Reshaping a minibinder for a bacterial luciferase-like domain

The starting design is a 63-residue minibinder that pairs its first two strands with the target's and lays a helix alongside. Its target is a bacterial luciferase-like domain-containing protein. All structures and binding outcomes here are computer predictions, not measurements.

Target sequence: MRIGFALPQIGPIGGPDAITRVARRAEELGFDSLWVLDRLLYPVNPRAPYPVGDGTLPIKYKRVLDAIETLTFAAARTERIALGTSVLNIPWYNPVLLARRLATLDVLSGGRLRVGLGIGWSPDEYEAAGASWKTRGKGADERVSALKAIWTRVRRHRLQGSEVLHRFETNSEAPSANLHGRIHTRGDETGRT

Starting binder: MEIVLKKQFKDGKTIIFLLDVDDDIDEAIEFAKKFVKTKAFEKVLKKKGGIVKLPNKYKVDVI

Backbone model:
């Protein structure tokens, strides 16, 4: 059974001391994983309702620490606990730059990264990111394919010793942990789109 | 590294205990440690995904 805990990423509680305390306490008590979310802005005049509760984005979301940077900080404070995103809104990102940031975090964490990817719900955040709301599904598919292709190449450079131990897939082609030899890739290279 | 679309990680569910801005960190963690041993937690395990409000002030995200 996998039990995770959210890092104190949101609102005034967010900071180095709180993140360190939650990260270390969760690891000491045997939690499986630590989690962050992705929030780019708090819209003044929201174009869509928040999908939870009464449809109002809670005021605490006016201050949200970056997902990848918060996990990187937590990685430095911990040794074994998994580090996850739930979720990164993949259409917001340049896939080459995102792939590099995530691969870097996977190195720095010793292969503990779990990347949850999603599309999000906010047209306002799409506009701010310079991403197309209308074609967000296609944009997500293209970026997932690009990430897999990039990480397949990186995994091949690090295939010594460990690749059979941990494989996690989003589908039959998803790679596994890559920096300590925990990536498995299907032999099919399809990143030419 | 594991990559999933829409929070469907391989090897079963993860239950993420959420922390609100005004929660006591130690109290929230101790609650989570105890709650996973209760009968009420079994209902959470049956959820297919999303945010679930618990019988008290806490919430979980089922992924």
């Amino acid at each position: 059974m996998r039990i995770g805990f959210a890092l104190p990423q949101i609102g005034p509680i967010g900071g180095p001391d709180a993140i360190t305390r939650v990260a270390r306490r969760a690891e000491e008590l045997g939690f499986d994983s630590l989690w962050v979310l992705d929030r780019l802005l708090y819209p003044v005049n929201p174009r869509a309702p928040y999908p939870v509760g009464d449809g109002t984005l809670p005021i605490k979301y006016k201050r949200v620490l970056d997902a990848i940077e918060t996990l990187t900080f937590a990685a430095a404070r911990t040794e074994r606990i998994a580090l996850g995103t739930s979720v990164l809104n993949i259409p917001w990102y340049n896939p080459v730059l995102l792939a590099r940031r995530l691969a870097t975090l996977d190195v720095l964490s010793g292969g503990r990264l779990r990347v949850g990817l999603g599309i999000g719900w906010s047209p306002d955040e799409y506009e701010a990111a310079g991403a197309s709301w209308k074609t967000r599904g296609k944009g997500a598919d293209e970026r997932v394919s690009a990430l897999k292709a990039i990480w397949t190449r990186v995994r091949r450079h690090r295939l010594q010793g460990s690749e059979v131990l941990h494989r996690f897939e989003t589908n039959s082609e998803a790679p596994s942990a890559n920096l300590h030899g925990r990536i498995h890739t299907r032999g099919d290279e399809t990143g030419r789109t | 590294m594991e990559i999933v679309l829409k929070k469907q990680f391989k090897d079963g569910k993860t239950i993420i205990f959420l922390l609100d801005v005004d929660d006591d960190i130690d109290e929230a963690i101790e609650f989570a440690k105890k709650f996973v041993k209760t009968k009420a937690f079994e209902k959470v395990l049956k959820k297919k995904g999303g945010i679930v409000k618990l019988p008290n002030k806490y919430k979980v995200d089922v992924i």

The binder's first strand hydrogen-bonds to the backbone of target L113, V115 and L117, and its second to target R2, G4 and A6. Its first helix covers a greasy patch around target F5 and F31, with salt bridges to R25. Each variant is built on the best design so far and compared with it.

1. The first variant combines K7→R and L18→V. K7 rests against target V87, while L18 grazes target A6. Should both be made, predicted recognition of the target will deteriorate sharply. R7 adds a hydrogen bond to target S86, but binder A32 leaves target F5 and binder K59 approaches the like-charged target K60. Those costs may outweigh the new bond.

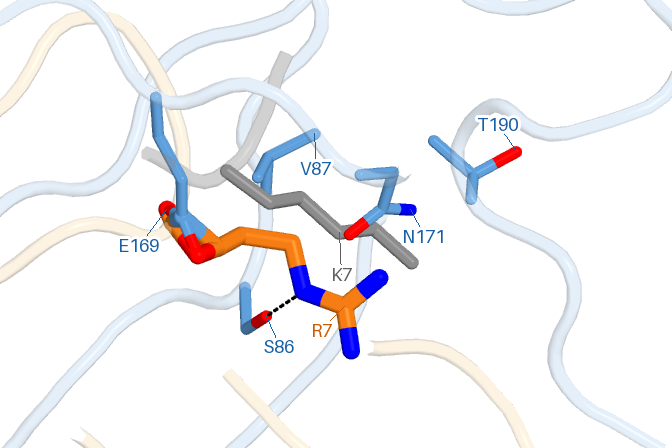
K7→R near target S86 and V87, with the old side chain gray, the new one orange and target residues blue. Dashes in these pictures mark polar contacts in a single prediction; a bond that most other predictions lack is treated as absent in the text.

2. Next come V4→S and L18→I. V4 pairs with the backbone of target V115 and L117, and L18 lightly touches target A6. Assuming the binder acquires both, the complex is expected to be much less stable. The pose shifts and neither new residue holds a contact. Serine favors strands less than valine does, which may loosen the pairing.

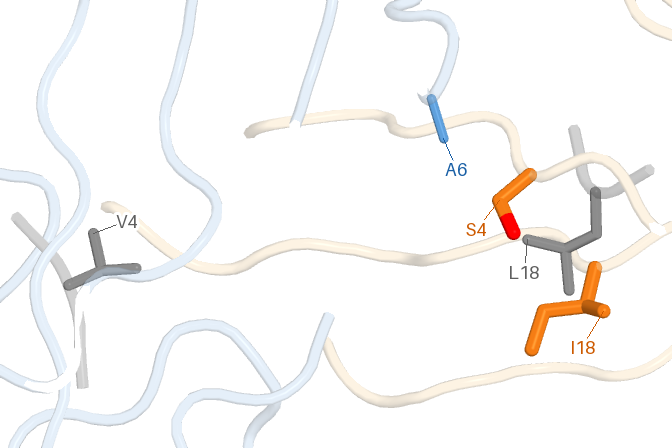
V4→S and L18→I near target A6, with the old binder overlaid on the new pose.

3. L5→V and K10→L alter a residue lying against target L117 and one brushing target R2. For this variant, predicted binding stays about the same. In a shifted pose, V5 meets target A103 and W151, apparently trading one hydrophobic contact for another. The starting design stays in place.

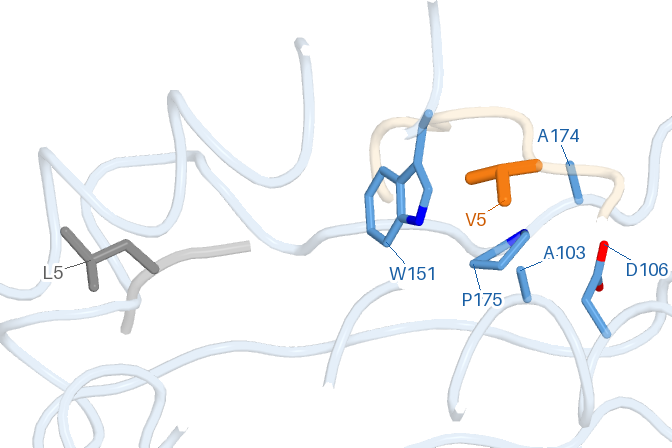
L5→V near target A103 and W151, with the old binder overlaid on the new pose.

4. D23→L and K33→M replace residues that only skim the target, at I13 and at L29 and F31 respectively. If the binder takes on both, its modelled engagement is roughly preserved. The pose differs, with M33 against target M1, L29, G30 and F31 and L23 touching nothing steadily. The extra packing brings no evident gain, and neither substitution is kept.

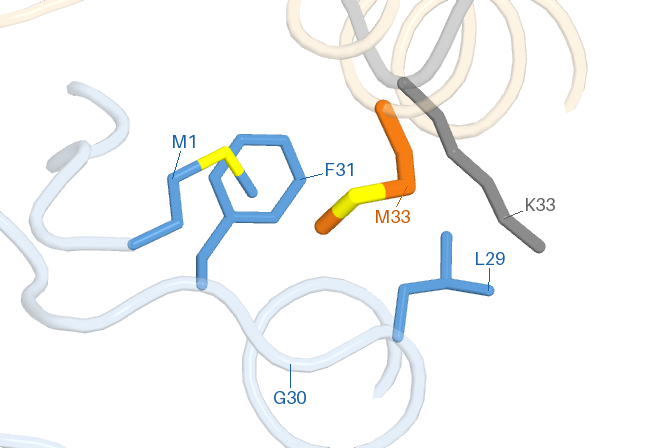
K33→M beside target M1, L29, G30 and F31.

5. This variant pairs L5→W with G49→S. L5 sits on target L117, and G49 has no steady partner. Should both be made, recognition is predicted to improve. As the pose shifts, W5 spreads across target L117, G118, I119, A140, V144 and L179, and binder K6 gains a salt bridge to target D141. S49 only grazes target R182, so the large ring filling a hydrophobic pocket is the likelier cause, though it is not tested alone. Both carry forward.

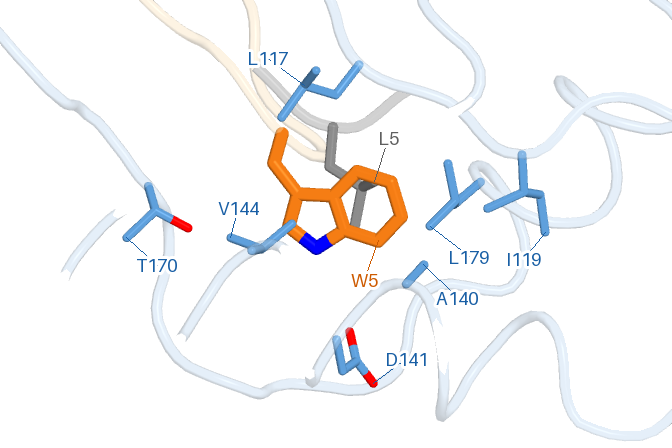
L5→W among target L117, I119, A140, V144 and L179.

6. Q8→K comes with I29→L. Q8 has no lasting contact, whereas I29 lies on target F5, R25 and F31. Assuming the binder acquires both, the modelled complex becomes more stable. Binder L29 keeps those neighbors and adds target A26, while K8 brushes target H180 to R182. Leucine suits helices and may fit this patch better, but either change could contribute. Both join the best design so far.

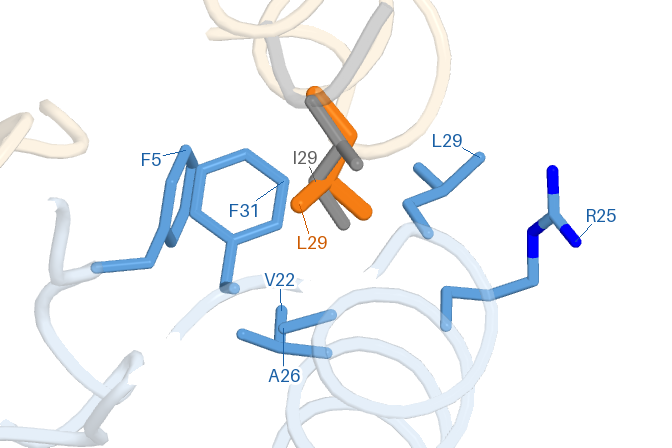
I29→L against target F5, R25, A26 and F31.

7. W5→F and D26→F change the pocket tryptophan and an aspartate bridging to target R21. For this variant, predicted binding deteriorates greatly. The pose moves and binder F5 finds no steady contact, while F26 lies on target R21 and V22 without the charge pairing. The smaller ring may fail to anchor the pocket, and the lost bridge may add to the damage.

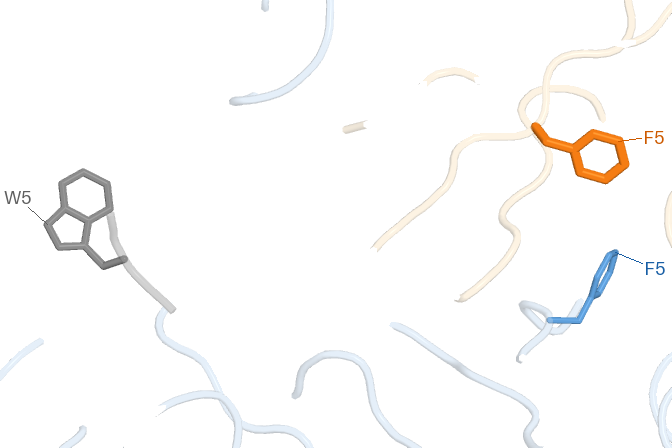
W5→F with target F5, the old binder overlaid on the new pose.

8. At the binder's tail, V62→S and I63→K replace a residue with no steady target contact and one resting on target W35. If the binder takes on both, its engagement will likely be severely impaired. The pose shifts, and neither new residue holds the target. Polar replacements plausibly give up the W35 packing and unsettle the last strand.

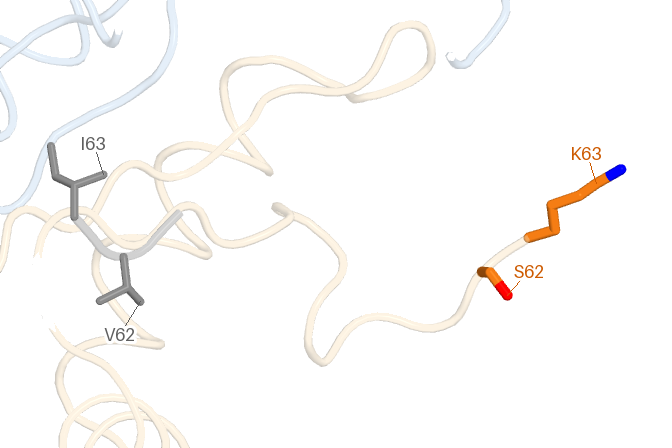
V62→S and I63→K, with the old binder overlaid on the new pose.

9. K8→D is tried with F17→W. K8 skims target H180 to R182, while F17 lies on target I3 and F5 and pairs with the G4 and A6 backbone. Should both be made, predicted recognition falls steeply. W17 keeps the pairing but loses target I3, D8 holds nothing, and binder W5 loses some pocket contacts. Tryptophan may be too bulky at 17.

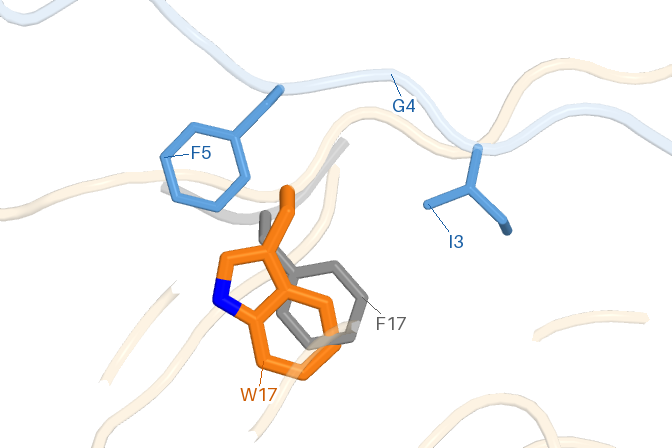
F17→W beside target I3, G4 and F5.

10. D11→Y and I15→E alter a salt bridge to target R2 and a strand residue that covers target M1 and I3. Assuming the binder acquires both, the complex is expected to be far less stable. No reliable pose emerges, so new contacts cannot be read. Removing a charge pair while putting a charge on a greasy surface is a plausible cause.

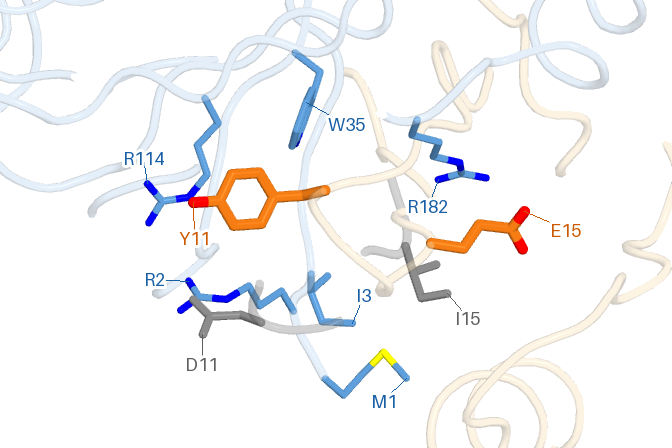
D11→Y and I15→E near target M1, R2 and I3, with the variant overlaid on the earlier pose.

11. Next are K7→L and S49→Y. K7 now leans on target H180 and bonds to the G181 and R182 backbone, while S49 grazes target R186. For this variant, predicted binding drops heavily. Its placement is too uncertain for contacts to explain why.

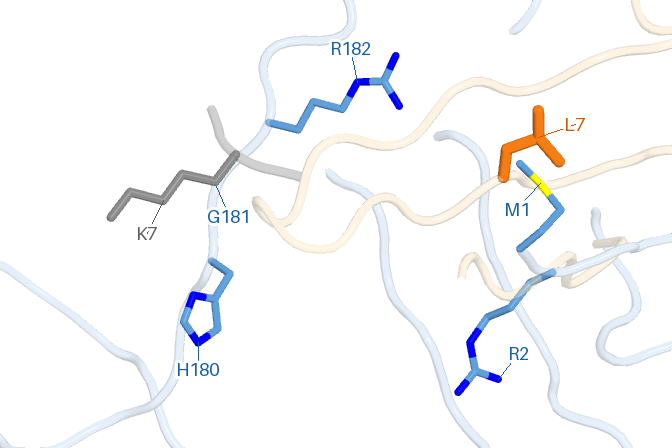
K7→L near target H180, G181 and R182, with the variant overlaid on the earlier pose.

12. K7→Q changes that same lysine, alongside K48→Y at a residue skimming target R186. If the binder takes on both, its modelled engagement is badly impaired. Q7 merely brushes target H184, Y48 has no steady partner, and the bridge from binder K6 to target D141 disappears. Lysine may help organize this loop, although every replacement at 7 comes with a second change.

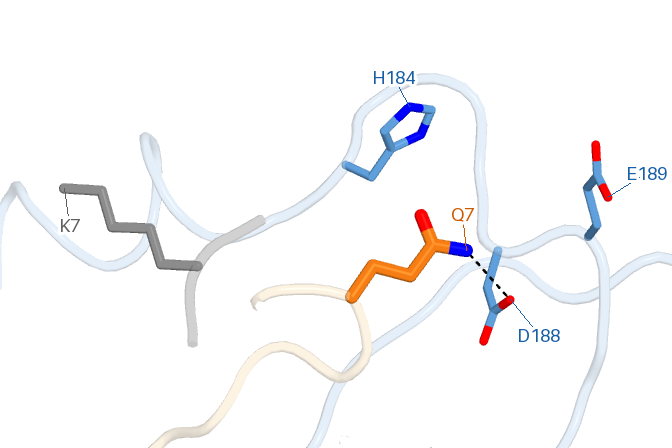
K7→Q near target H184, D188 and E189, with the old binder overlaid on the new pose.

13. E2→Y and T14→E involve both pairing strands: E2 bonds to the backbone of target L113 and V115, and T14 touches target R2 and W35. Should both be made, recognition is predicted to deteriorate markedly. E14 retains only W35, Y2 loses the pairing, and binder M1 sheds contacts as the pose shifts. The first strand seems to come loose.

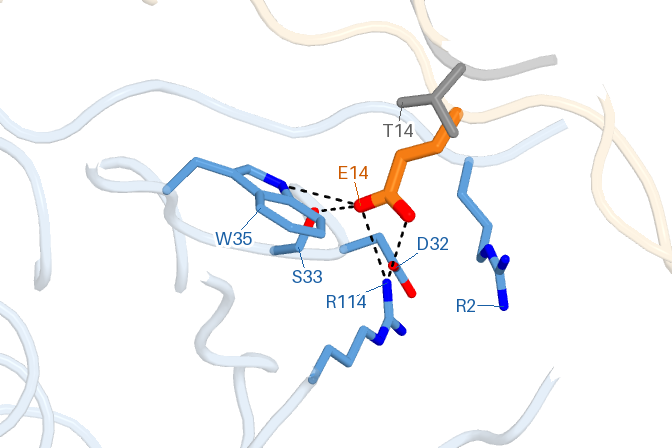
T14→E near target R2 and W35, with the old binder overlaid on the new pose.

14. L18→V returns, now with L29→T. L18 grazes target A6 and R192, and binder L29 covers target F5, R25, A26 and F31. Assuming the binder acquires both, the modelled complex is much less stable. T29 touches only target L29, and is probably too small and polar for the patch. Position 18 may also matter: all variants with valine or isoleucine there fare poorly, perhaps by distorting the binder's loop.

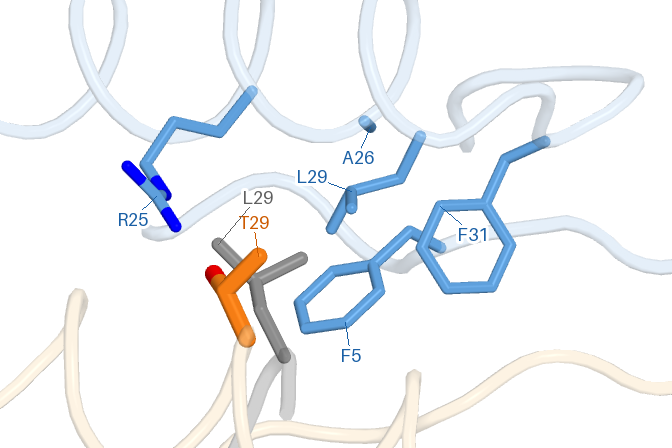
L29→T near target F5, R25, A26, L29 and F31.

15. M1→V and E2→Q change the binder's tip, where M1 nestles among target L102, D106, L113 and W151, and E2 pairs with the target's strand. For this variant, predicted binding is essentially unchanged. V1 still reaches target D106, L113 and W151, and Q2 keeps the backbone bonds, which may be what counts here. Neither is kept.

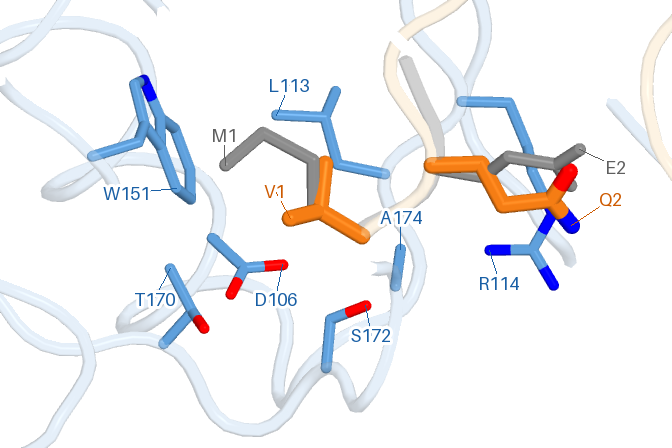
M1→V and E2→Q near target D106, L113, R114 and W151.

16. V21→T is paired with D61→L. V21 rests on target P12 and K60, and D61 forms a salt bridge with target R192. If the binder takes on both, its engagement will likely be enhanced. Yet T21 only skims target I10 to I13 and K60, and L61 grazes target S86, so the contacts do not explain the gain. Both carry forward.

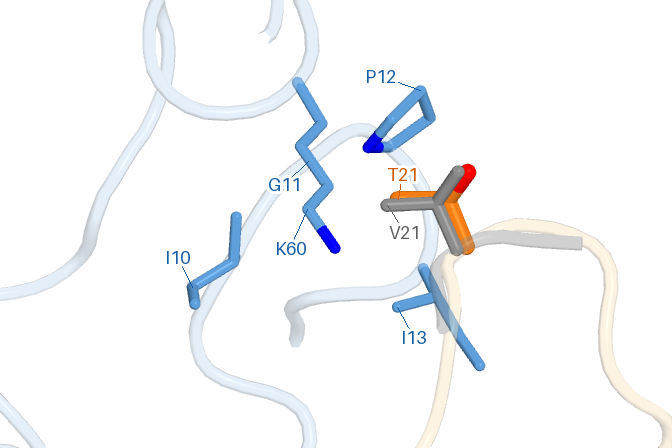
V21→T beside target I10, G11, P12, I13 and K60.

17. I3→Y comes with K8→D. I3 sits among target V115, L117, W151 and L179, while K8 now has no steady contact. Should both be made, predicted recognition deteriorates. In the shifted pose, Y3 only brushes target L165, H166 and F168, D8 holds nothing, and binder M1 loses contacts. Tyrosine may not fit isoleucine's niche, though D8 also appeared in an earlier setback.

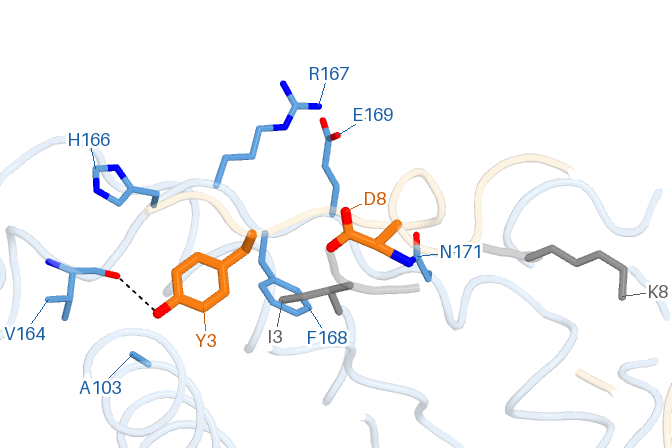
I3→Y and K8→D near target H166 and F168, with the old binder overlaid on the new pose.

18. E2→Y is combined with W5→Q. E2 pairs with target L113 and V115, while W5 fills its pocket and hydrogen-bonds to target D141. Assuming the binder acquires both, the complex is expected to be less stable. The pose shifts and neither new residue holds a contact. Glutamine probably cannot replace the broad ring, and tyrosine at 2 again coincides with lost pairing.

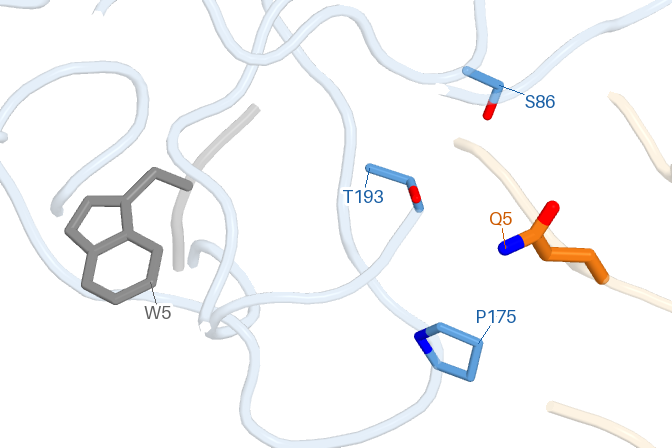
W5→Q near target S86, P175 and T193, with the old binder overlaid on the new pose.

The best design overall is variant 16, carrying L5→W, Q8→K, V21→T, I29→L, G49→S and D61→L. Its interface is modelled with confidence, and it is predicted to bind far better than the starting design.

Final binder: MEIVWKKKFKDGKTIIFLLDTDDDIDEALEFAKKFVKTKAFEKVLKKKSGIVKLPNKYKVLVI

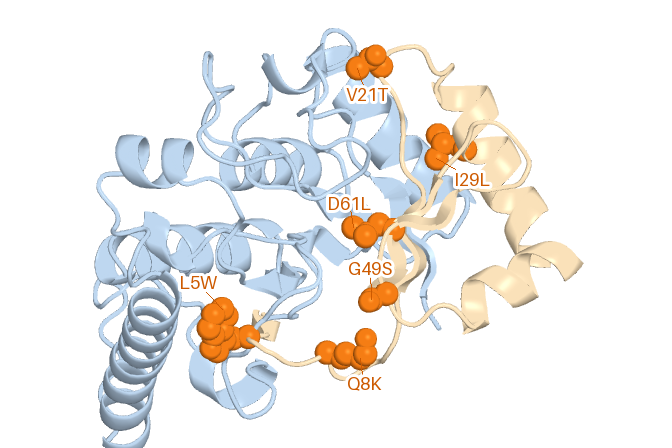
The final complex, with the target pale blue, the binder pale orange and side chains that differ from the start as orange spheres.

The predictions favor a binder that keeps both strand pairings, through positions 2 and 4 to target L113, V115 and L117, and through 15 and 17 to target R2, G4 and A6. They favor tryptophan at 5 for the pocket lined by target L117, I119, A140 and V144, and leucine at 29 over target F5 and F31. The best design also retains aliphatic side chains at binder 1, 3, 4, 15 and 63 and phenylalanine at 17. Around these, binder K6, D11, D20, D26 and E30 meet opposite charges on target D141, R2, K60, R21 and R25.

Since substitutions came in pairs, the cautions are inferences. The predictions argue against larger aromatics at binder 2, 3 and 17, polar residues at 4, 15, 29 and 63, trading away W5, and disturbing K7 or L18.